# Antibody substitutions against a BON domain-containing protein

The target is a BON domain-containing protein from a Planctomycetales bacterium.

Target sequence: MMTAEPTKPARHSPADIAASILRDSSYQPIRALKCSFRDGVLTIEGRLPNFHMNQLALTAVQDIEGVARIDNKVDVAR

Starting antibody Fv, numbered sequentially along each chain: VH: QVQLVQSGAEVKKPGASVKVSCKASGYSFKKHIMHWVRQAPGQRLEWMGWIAPYDGVTRYSQKFQDRVTITRDTSTTTAYMELSSLRSEDTAVYYCALTDPHLPGGALAIWGQGTMVTVSS VL: DIVMTQSPDSLAVSLGERATINCKSSQSLLYDDIDENSLAWYQQKPGQPPNLLIYWASTRASGVPDRFSGSGSGTDFTLTISSLQAEDVAVYYCHQSYDDDFTFGGGTKVEIK

Backbone model:
Amino acid sequence: MMTAEPTKPARHSPADIAASILRDSSYQPIRALKCSFRDGVLTIEGRLPNFHMNQLALTAVQDIEGVARIDNKVDVAR
Amino acid sequence: QVQLVQSGAEVKKPGASVKVSCKASGYSFKKHIMHWVRQAPGQRLEWMGWIAPYDGVTRYSQKFQDRVTITRDTSTTTAYMELSSLRSEDTAVYYCALTDPHLPGGALAIWGQGTMVTVSS
Amino acid sequence: DIVMTQSPDSLAVSLGERATINCKSSQSLLYDDIDENSLAWYQQKPGQPPNLLIYWASTRASGVPDRFSGSGSGTDFTLTISSLQAEDVAVYYCHQSYDDDFTFGGGTKVEIK
């Protein structure tokens, strides 16, 4: 597997950083979102009850170093 | 601390458009979702739409979707709400408001001072 | 759209007495899986923007006096001011953010008797 070249290898992946950020939410479905990272793409998966809350979650993880794009795979359903 | 300062009052003719600005100061413009809410004199608050400044994604109220456009300029930390084809019933105070990124849901924690738009023939 | 209905339209309460404001939604605002209601309360004084009081039906926003409390679940919600102060004269609005077409109640004007 080719890894990104961080200044310190394996300290925290973008997925781990994203998960840590989302774990700060007081809303359990946001805390339960799954994060993965591959080839510059951060993928967010899970289920949220409306589009506004989905956008809150995406906004929270927007500034993670090494992430070129966020792939939103959250299912919006009540 | 984030503050929202809106553009000044406007008087418009029916059929015109109005564009209200909302400048955020403080920090992290991109970390909030900004809503626009209006209030006609003596009437209830009415949600118009929101924008996420990070990526420019918008959602509009079904009532306004054909006439409202919400935009932002991240370099000036300013959002804009444009309402077209104005009618007299669009006379209202227009507010920008922000959610708090640490509060889940759509509760509006920070509000601009409001912009009075008067539509008269 | 979720219709939000407030009652009463106005009320007059003596200083130090309890004010009770009701809000009813046309659909449940309860997210069953977390037992939370997507309902907020705002105070609006004349000539000012609204000010957030309560979110998640019962959680006070930062800086809000503890005489303000929210309760209820599902479709029926209440804002209570336990001991009305002169500065509490305002219009109070409920607000749902359950679906993606947010709506407010019609407001309840609170006055000193």

All structures and outcomes here come from computed predictions, and none from an assay.

## Step 1: heavy D to N at position 55, light D to E at position 100

This pair is predicted to be unfavorable for binding, so the starting design remains the running best. In CDR-H2, heavy N55 keeps the aspartate's hydrogen bond to target Q55. In CDR-L3, light D100 bonds to the backbone of target F51 and H52, at the start of a helix, where acidic groups are often welcome. The longer glutamate keeps only the F51 bond, which may contribute to the decline.

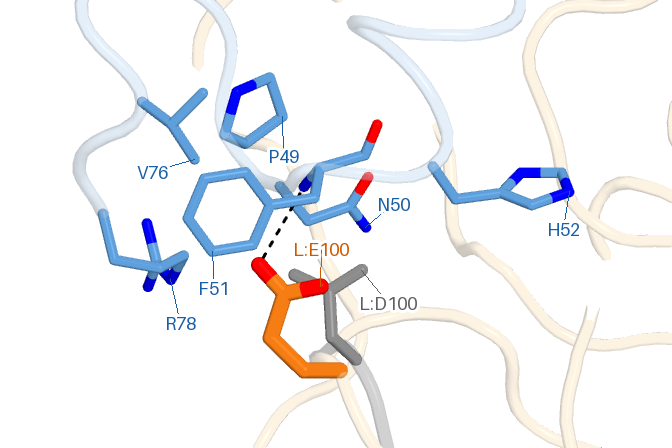
Light D to E at position 100 near target N50, F51 and H52, with the old side chain gray, the new one orange and target residues blue. Each close-up shows one of several predicted models, with close polar atoms joined by dashes; the description keeps to bonds found in a majority of the models.

## Step 2: heavy Y to F at position 54, light D to I at position 100

For this variant, predicted affinity falls sharply, and it is dropped. Heavy Y54 in CDR-H2 had rested against target Q62, but the variant cannot be placed reliably on the target, so its contacts are unknown. Isoleucine's side chain cannot make the hydrogen bonds of light D100, a plausible cause, though the lost tyrosine hydroxyl may also matter.

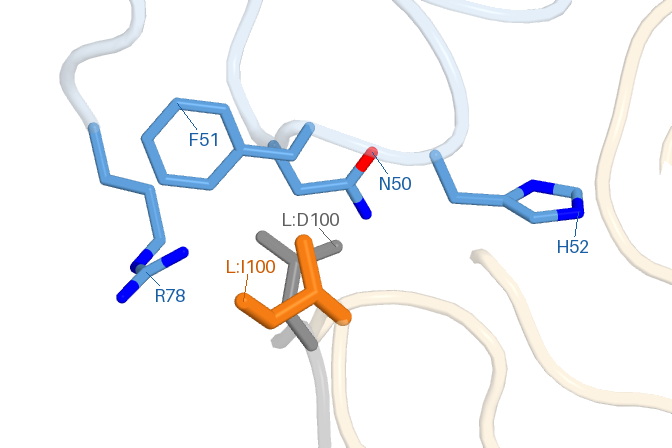
Light D to I at position 100 near target N50, F51 and H52, with the variant laid onto the earlier design's pose.

## Step 3: heavy K to L at position 31, light Y to W at position 31

The variant has greatly decreased modelled affinity and is set aside. Heavy position 31 in CDR-H1 only grazes target T59 and Q62 with either residue. In CDR-L1, light W31 preserves the tyrosine's packing on target Y27 and P49 but loses its hydrogen bond to target N50. These modest changes do not fully explain so large a drop.

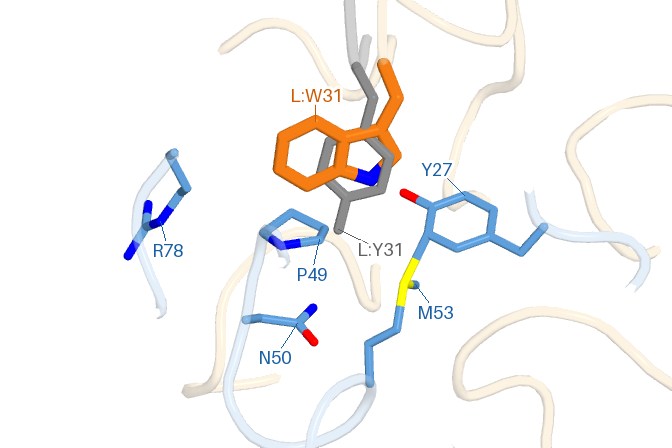
Light Y to W at position 31 near target Y27, P49 and N50.

## Step 4: light Y to F at position 31, light F to Y at position 102

These substitutions are predicted to be unfavorable for binding and are not kept. Lacking a hydroxyl, light F31 loses the bond to target N50, and it trades packing on target Y27 for M53. Light Y102 in CDR-L3 adds a hydrogen bond to target H52, while heavy H35 stops packing there. The new bond seemingly fails to repay the losses.

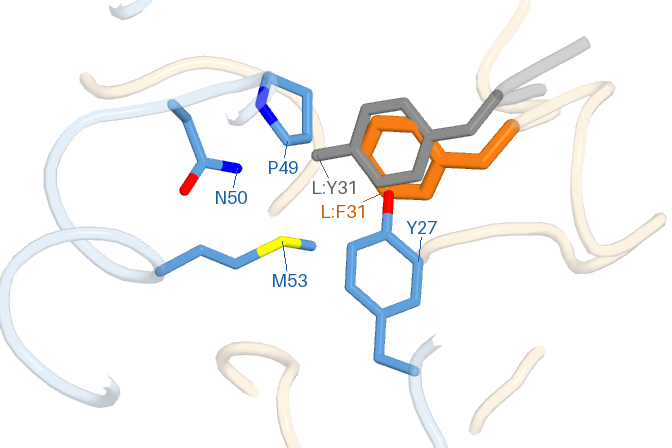
Light Y to F at position 31 near target Y27, P49, N50 and M53.

## Step 5: heavy V to T at position 57, light F to W at position 102

Computed affinity stays about level, and the running best is unchanged. Threonine resembles valine in shape, and heavy T57 in CDR-H2 still lies against target Q55. Light W102 likewise keeps an aromatic ring on target H52. Conserving this packing may explain the tolerance, although light W56 and S97 lose contacts elsewhere.

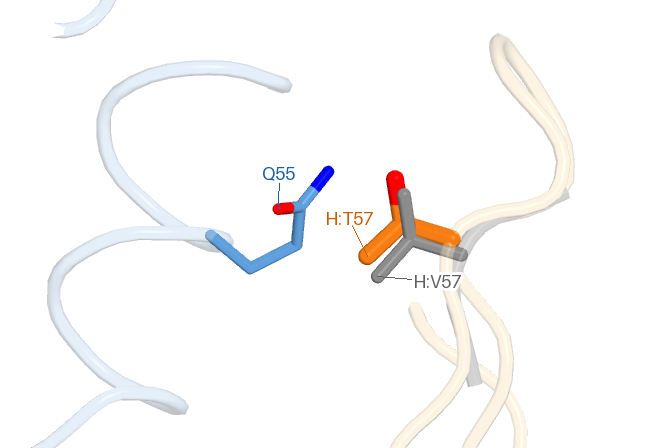
Heavy V to T at position 57 beside target Q55.

## Step 6: heavy I to Q at position 33, heavy Y to F at position 54

The variant shows much lower predicted affinity and is discarded. Heavy I33 in CDR-H1 covers target H52, Q55 and L56 along one helix face. Glutamine exchanges that coverage for a hydrogen bond to H52, and neighboring heavy H35 loses its hold on the same histidine. Heavy F54 actually extends its packing to target L58 and T59, so disruption around H52 seems the likelier cause.

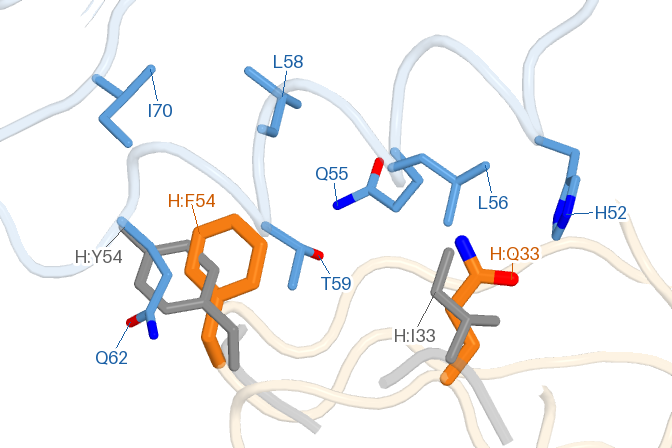
Heavy I to Q at position 33 and Y to F at position 54, along target H52, Q55, L56, T59 and Q62.

## Step 7: light I to Y at position 34, light Y to L at position 98

This pair is predicted to be favorable for binding and enters the running best. In CDR-L1, light Y34 packs on target Q28 and P29, where isoleucine met Y27 and P29. In CDR-L3, light L98 retains the backbone bond to target N50 and the packing on R78, and adds P49. Proline rings suit both aromatic and aliphatic partners, so either substitution could help. The gain comes even though light Y31 loses its bond to target N50 and light D100 its bond to H52.

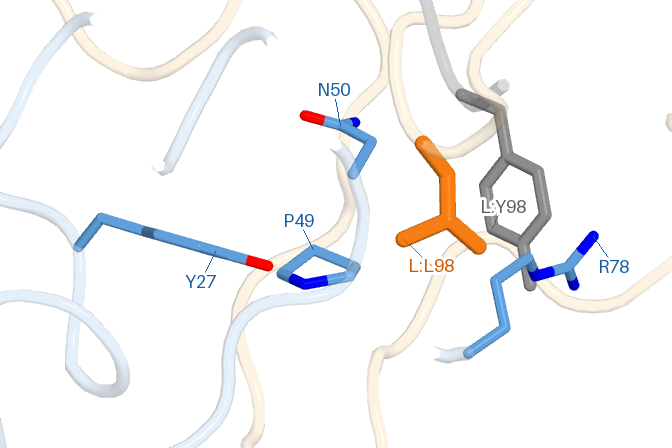
Light Y to L at position 98 near target P49, N50 and R78.

## Step 8: heavy Y to R at position 54, light Y to F at position 34

For this variant, modelled affinity falls, and the running best stands. Heavy Y54 by now packs across target Q55, L58, T59 and Q62, bonding to both glutamines. Arginine keeps only the Q62 contacts and adds a salt bridge to target D63, perhaps a poor trade for a broad ring. Light F34 retains target Q28 and P29 and also reaches A32.

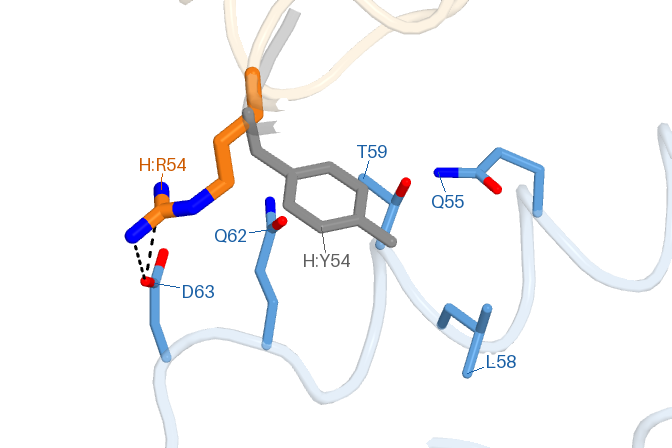
Heavy Y to R at position 54 near target Q55, T59, Q62 and D63.

## Step 9: light D to T at position 100, light F to V at position 102

The variant has sharply decreased computed affinity and is not retained. No dependable bound structure emerges. The substitutions remove the carboxylate beside target F51 and the ring against target H52, so CDR-L3 may lose two neighboring supports at once.

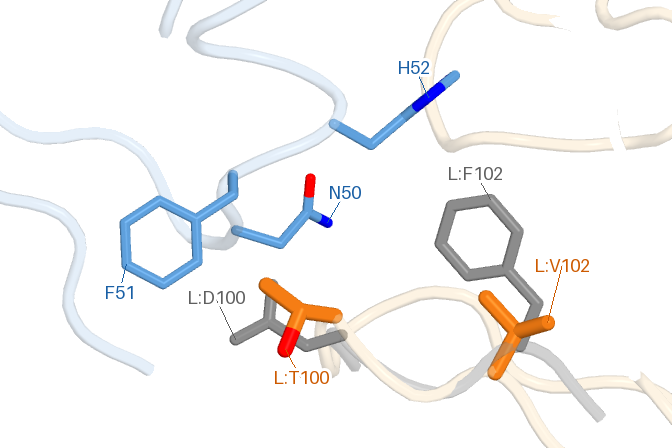
Light D to T at position 100 and F to V at position 102, near target N50, F51 and H52.

## Step 10: heavy H to N at position 35, light Y to F at position 34

This combination is predicted to be unfavorable for binding and is dropped. Heavy H35 in CDR-H1 both bonds to and packs on target H52, which the smaller asparagine hardly reaches. Light F34 again adds target A32, while light D35 loses a bond to target Q28. Since the phenylalanine appears here and in step 8, it may share responsibility for both declines.

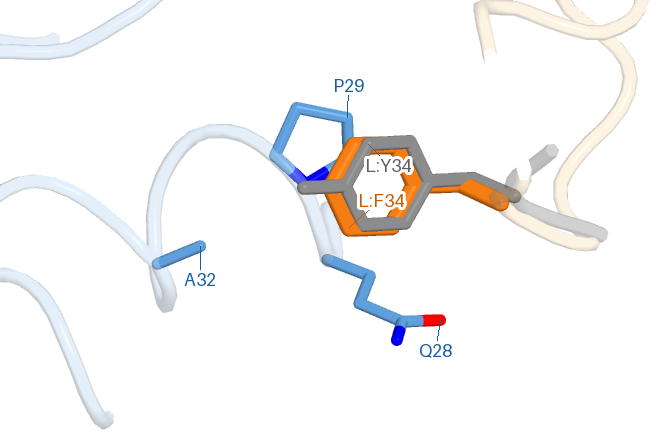
Light Y to F at position 34 near target Q28, P29 and A32.

## Step 11: heavy G to K at position 105, light D to E at position 32

Predicted affinity holds roughly level, and neither substitution is adopted. Heavy position 105 in CDR-H3 makes only glancing contact before and after. Light E32 in CDR-L1 preserves the salt bridge to target R47, suggesting that either acid serves. Light E36 loses contacts with target Y27, Q28 and R31 at no evident net cost.

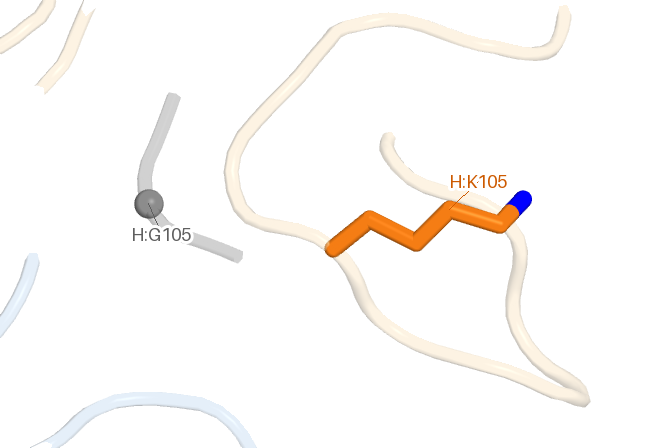
Heavy G to K at position 105, with the old binder laid onto the new pose and no target residue close enough to draw.

## Step 12: heavy I to A at position 33, light S to L at position 38

The variant has lower modelled affinity and is set aside. Heavy A33 is too short to maintain the packing on target H52, Q55 and L56. Light L38 in CDR-L1 packs on target Y27 and M53, which serine only brushed, but nearby bonds to target Q28 disappear. Together with step 6, this suggests that heavy position 33 needs nonpolar bulk.

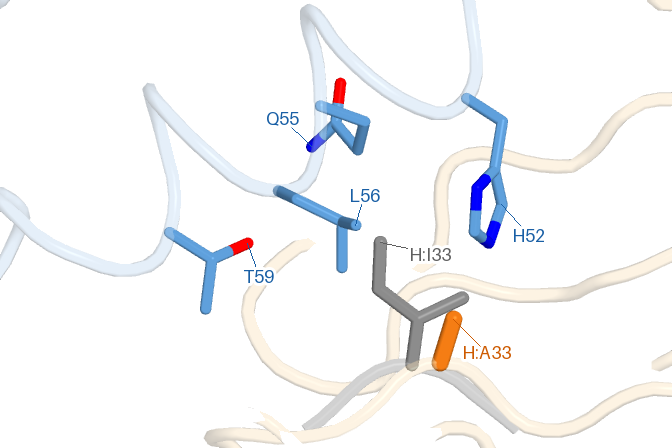
Heavy I to A at position 33 near target H52, Q55 and L56.

## Step 13: heavy D to P at position 100, light F to P at position 102

The two prolines are predicted to be unfavorable for binding and are not kept. Heavy position 100 in CDR-H3 remains at the fringe of target L56. Light P102 gives up the packing on target H52 and finds no lasting replacement. That missing ring may explain the decline, though proline could also constrain either loop.

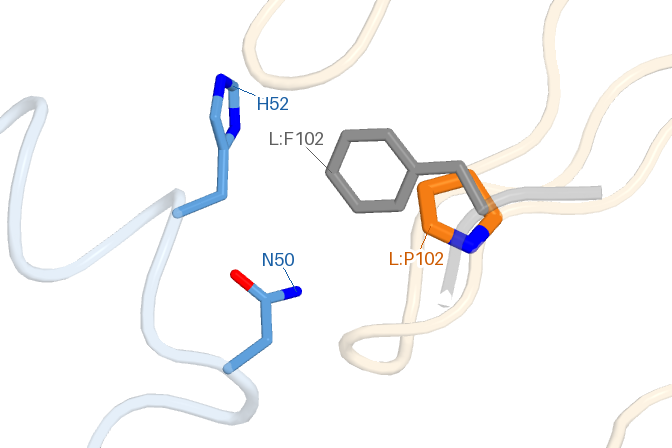
Light F to P at position 102 near target N50 and H52.

## Step 14: heavy D to G at position 100, light D to Q at position 99

For this variant, predicted affinity rises, and both substitutions join the running best. Neither position has much direct contact: heavy G100 skims target Y27 and L56, and light Q99 in CDR-L3 skims target N50. The gains appear farther along CDR-H3, where the backbone of heavy P101 bonds to target S25 and S26, and heavy H102 bonds to the backbone of target I21. Glycine's flexibility may let the loop settle there, although removing either negative charge could also help.

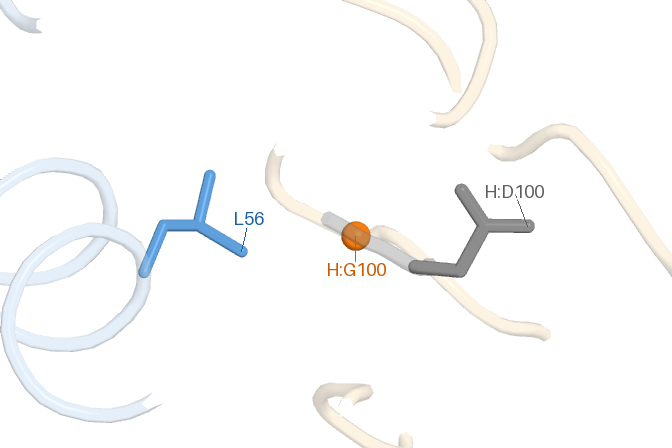
Heavy D to G at position 100 near target L56.

## Step 15: heavy T to V at position 99, heavy L to A at position 103

The variant shows greatly decreased computed affinity and is discarded. Heavy T99 bonds to and packs on target H52, whereas valine, lacking the hydroxyl, scarcely touches it. Heavy A103 loses the leucine's backbone bond to target S26, and heavy P101 releases target S25, S26 and A60. Either side chain may help hold CDR-H3 in position.

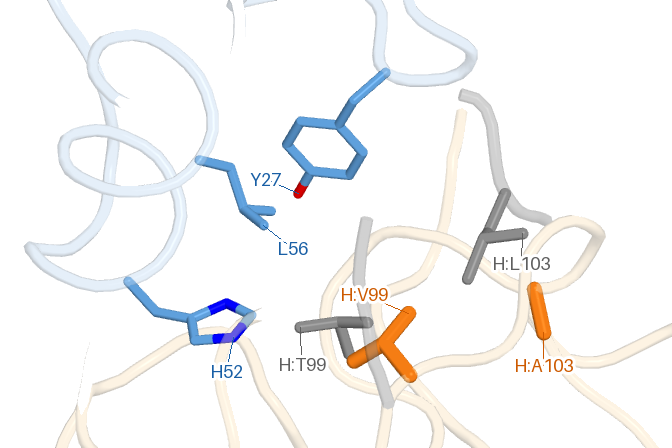
Heavy T to V at position 99 and L to A at position 103, near target Y27, H52 and L56.

## Step 16: light L to I at position 30, light E to L at position 36

This CDR-L1 pair is predicted to be neutral for binding, leaving the running best in place. Light position 30 loses only a faint contact with target R78. Light L36 packs on target P29, giving up the glutamate's contacts with Q28 and salt bridge to R31. New interactions of light Y31 and D33 with target R47 may compensate.

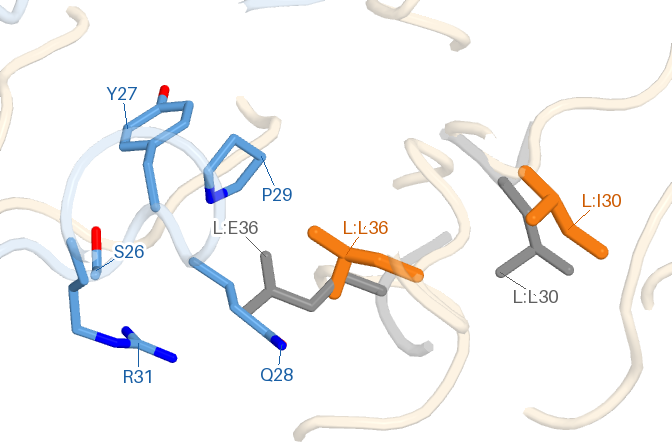
Light E to L at position 36 and L to I at position 30, near target Q28, P29 and R31.

## Step 17: heavy G to D at position 100, light S to N at position 38

Modelled affinity falls steeply, and the variant is dropped. Light N38 gains a hydrogen bond to target Y27. The restored heavy D100 makes no stable contact, while heavy T99 loses its bond to target H52 and heavy P101 its bonds to S25 and S26. This supports a role for glycine in shaping CDR-H3, though the asparagine may contribute to the loss.

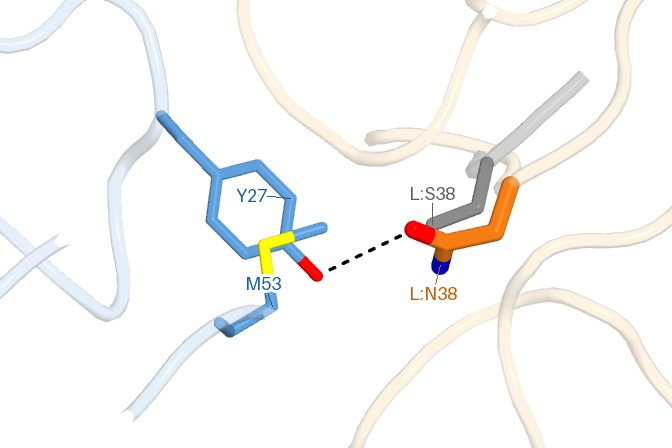
Light S to N at position 38 near target Y27 and M53.

## Step 18: light D to Y at position 35, light D to E at position 100

The variant roughly matches the running best in predicted affinity and does not replace it. Light Y35 in CDR-L1 packs on target Q28 and P29, where aspartate made little contact. Light E100 loses the bonds to the backbone of target F51 and H52, while light Q99 gains one to target R78. The gains may offset glutamate's poorer fit, also seen in step 1.

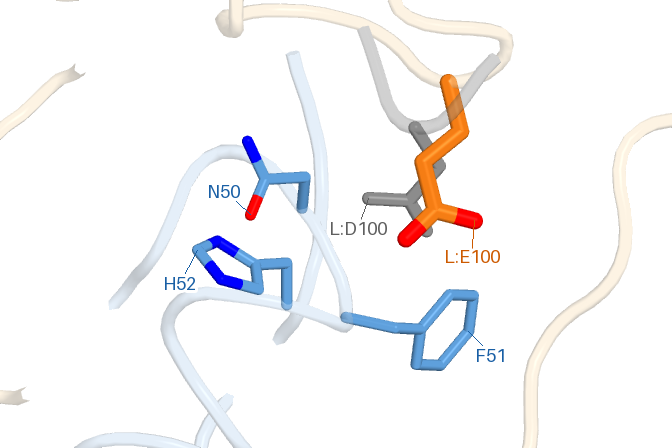
Light D to E at position 100 near target N50, F51 and H52.

## The final design

The overall best is the design from step 14, with far stronger predicted binding than the start and a confidently modelled interface. It carries light I to Y at position 34, light Y to L at position 98, light D to Q at position 99 and heavy D to G at position 100.

Final sequence: VH: QVQLVQSGAEVKKPGASVKVSCKASGYSFKKHIMHWVRQAPGQRLEWMGWIAPYDGVTRYSQKFQDRVTITRDTSTTTAYMELSSLRSEDTAVYYCALTGPHLPGGALAIWGQGTMVTVSS VL: DIVMTQSPDSLAVSLGERATINCKSSQSLLYDDYDENSLAWYQQKPGQPPNLLIYWASTRASGVPDRFSGSGSGTDFTLTISSLQAEDVAVYYCHQSLQDDFTFGGGTKVEIK

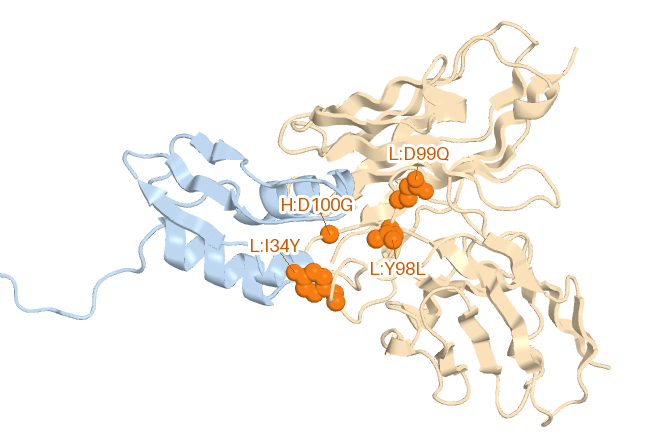
The whole final complex, with the target pale blue, the binder pale orange and side chains that differ from the start as orange spheres.

## What the target wants from a binder

Because substitutions come in pairs, preferences at single positions are inferences. The predictions favor enclosing target H52 with nonpolar bulk at heavy I33, hydrogen-bonding side chains at heavy H35 and T99, and an aromatic ring at light F102. Light position 100 appears best served by a short acid facing the backbone of target F51 and H52. Farther along that helix, tyrosine at heavy position 54 suits target Q62.

They also favor a CDR-H3 whose backbone can meet target S25 to Y27, with glycine at heavy position 100 and leucine retained at 103. On the light chain, Y31, Y34 and L98 cover target P29 and P49, while an acid at position 32 pairs with target R47.

The predictions argue against shrinking the residues around target H52, removing the acid at light position 100, or trading broad packing for an isolated polar contact. Heavy position 57 and light positions 30, 35 and 36 appear more forgiving.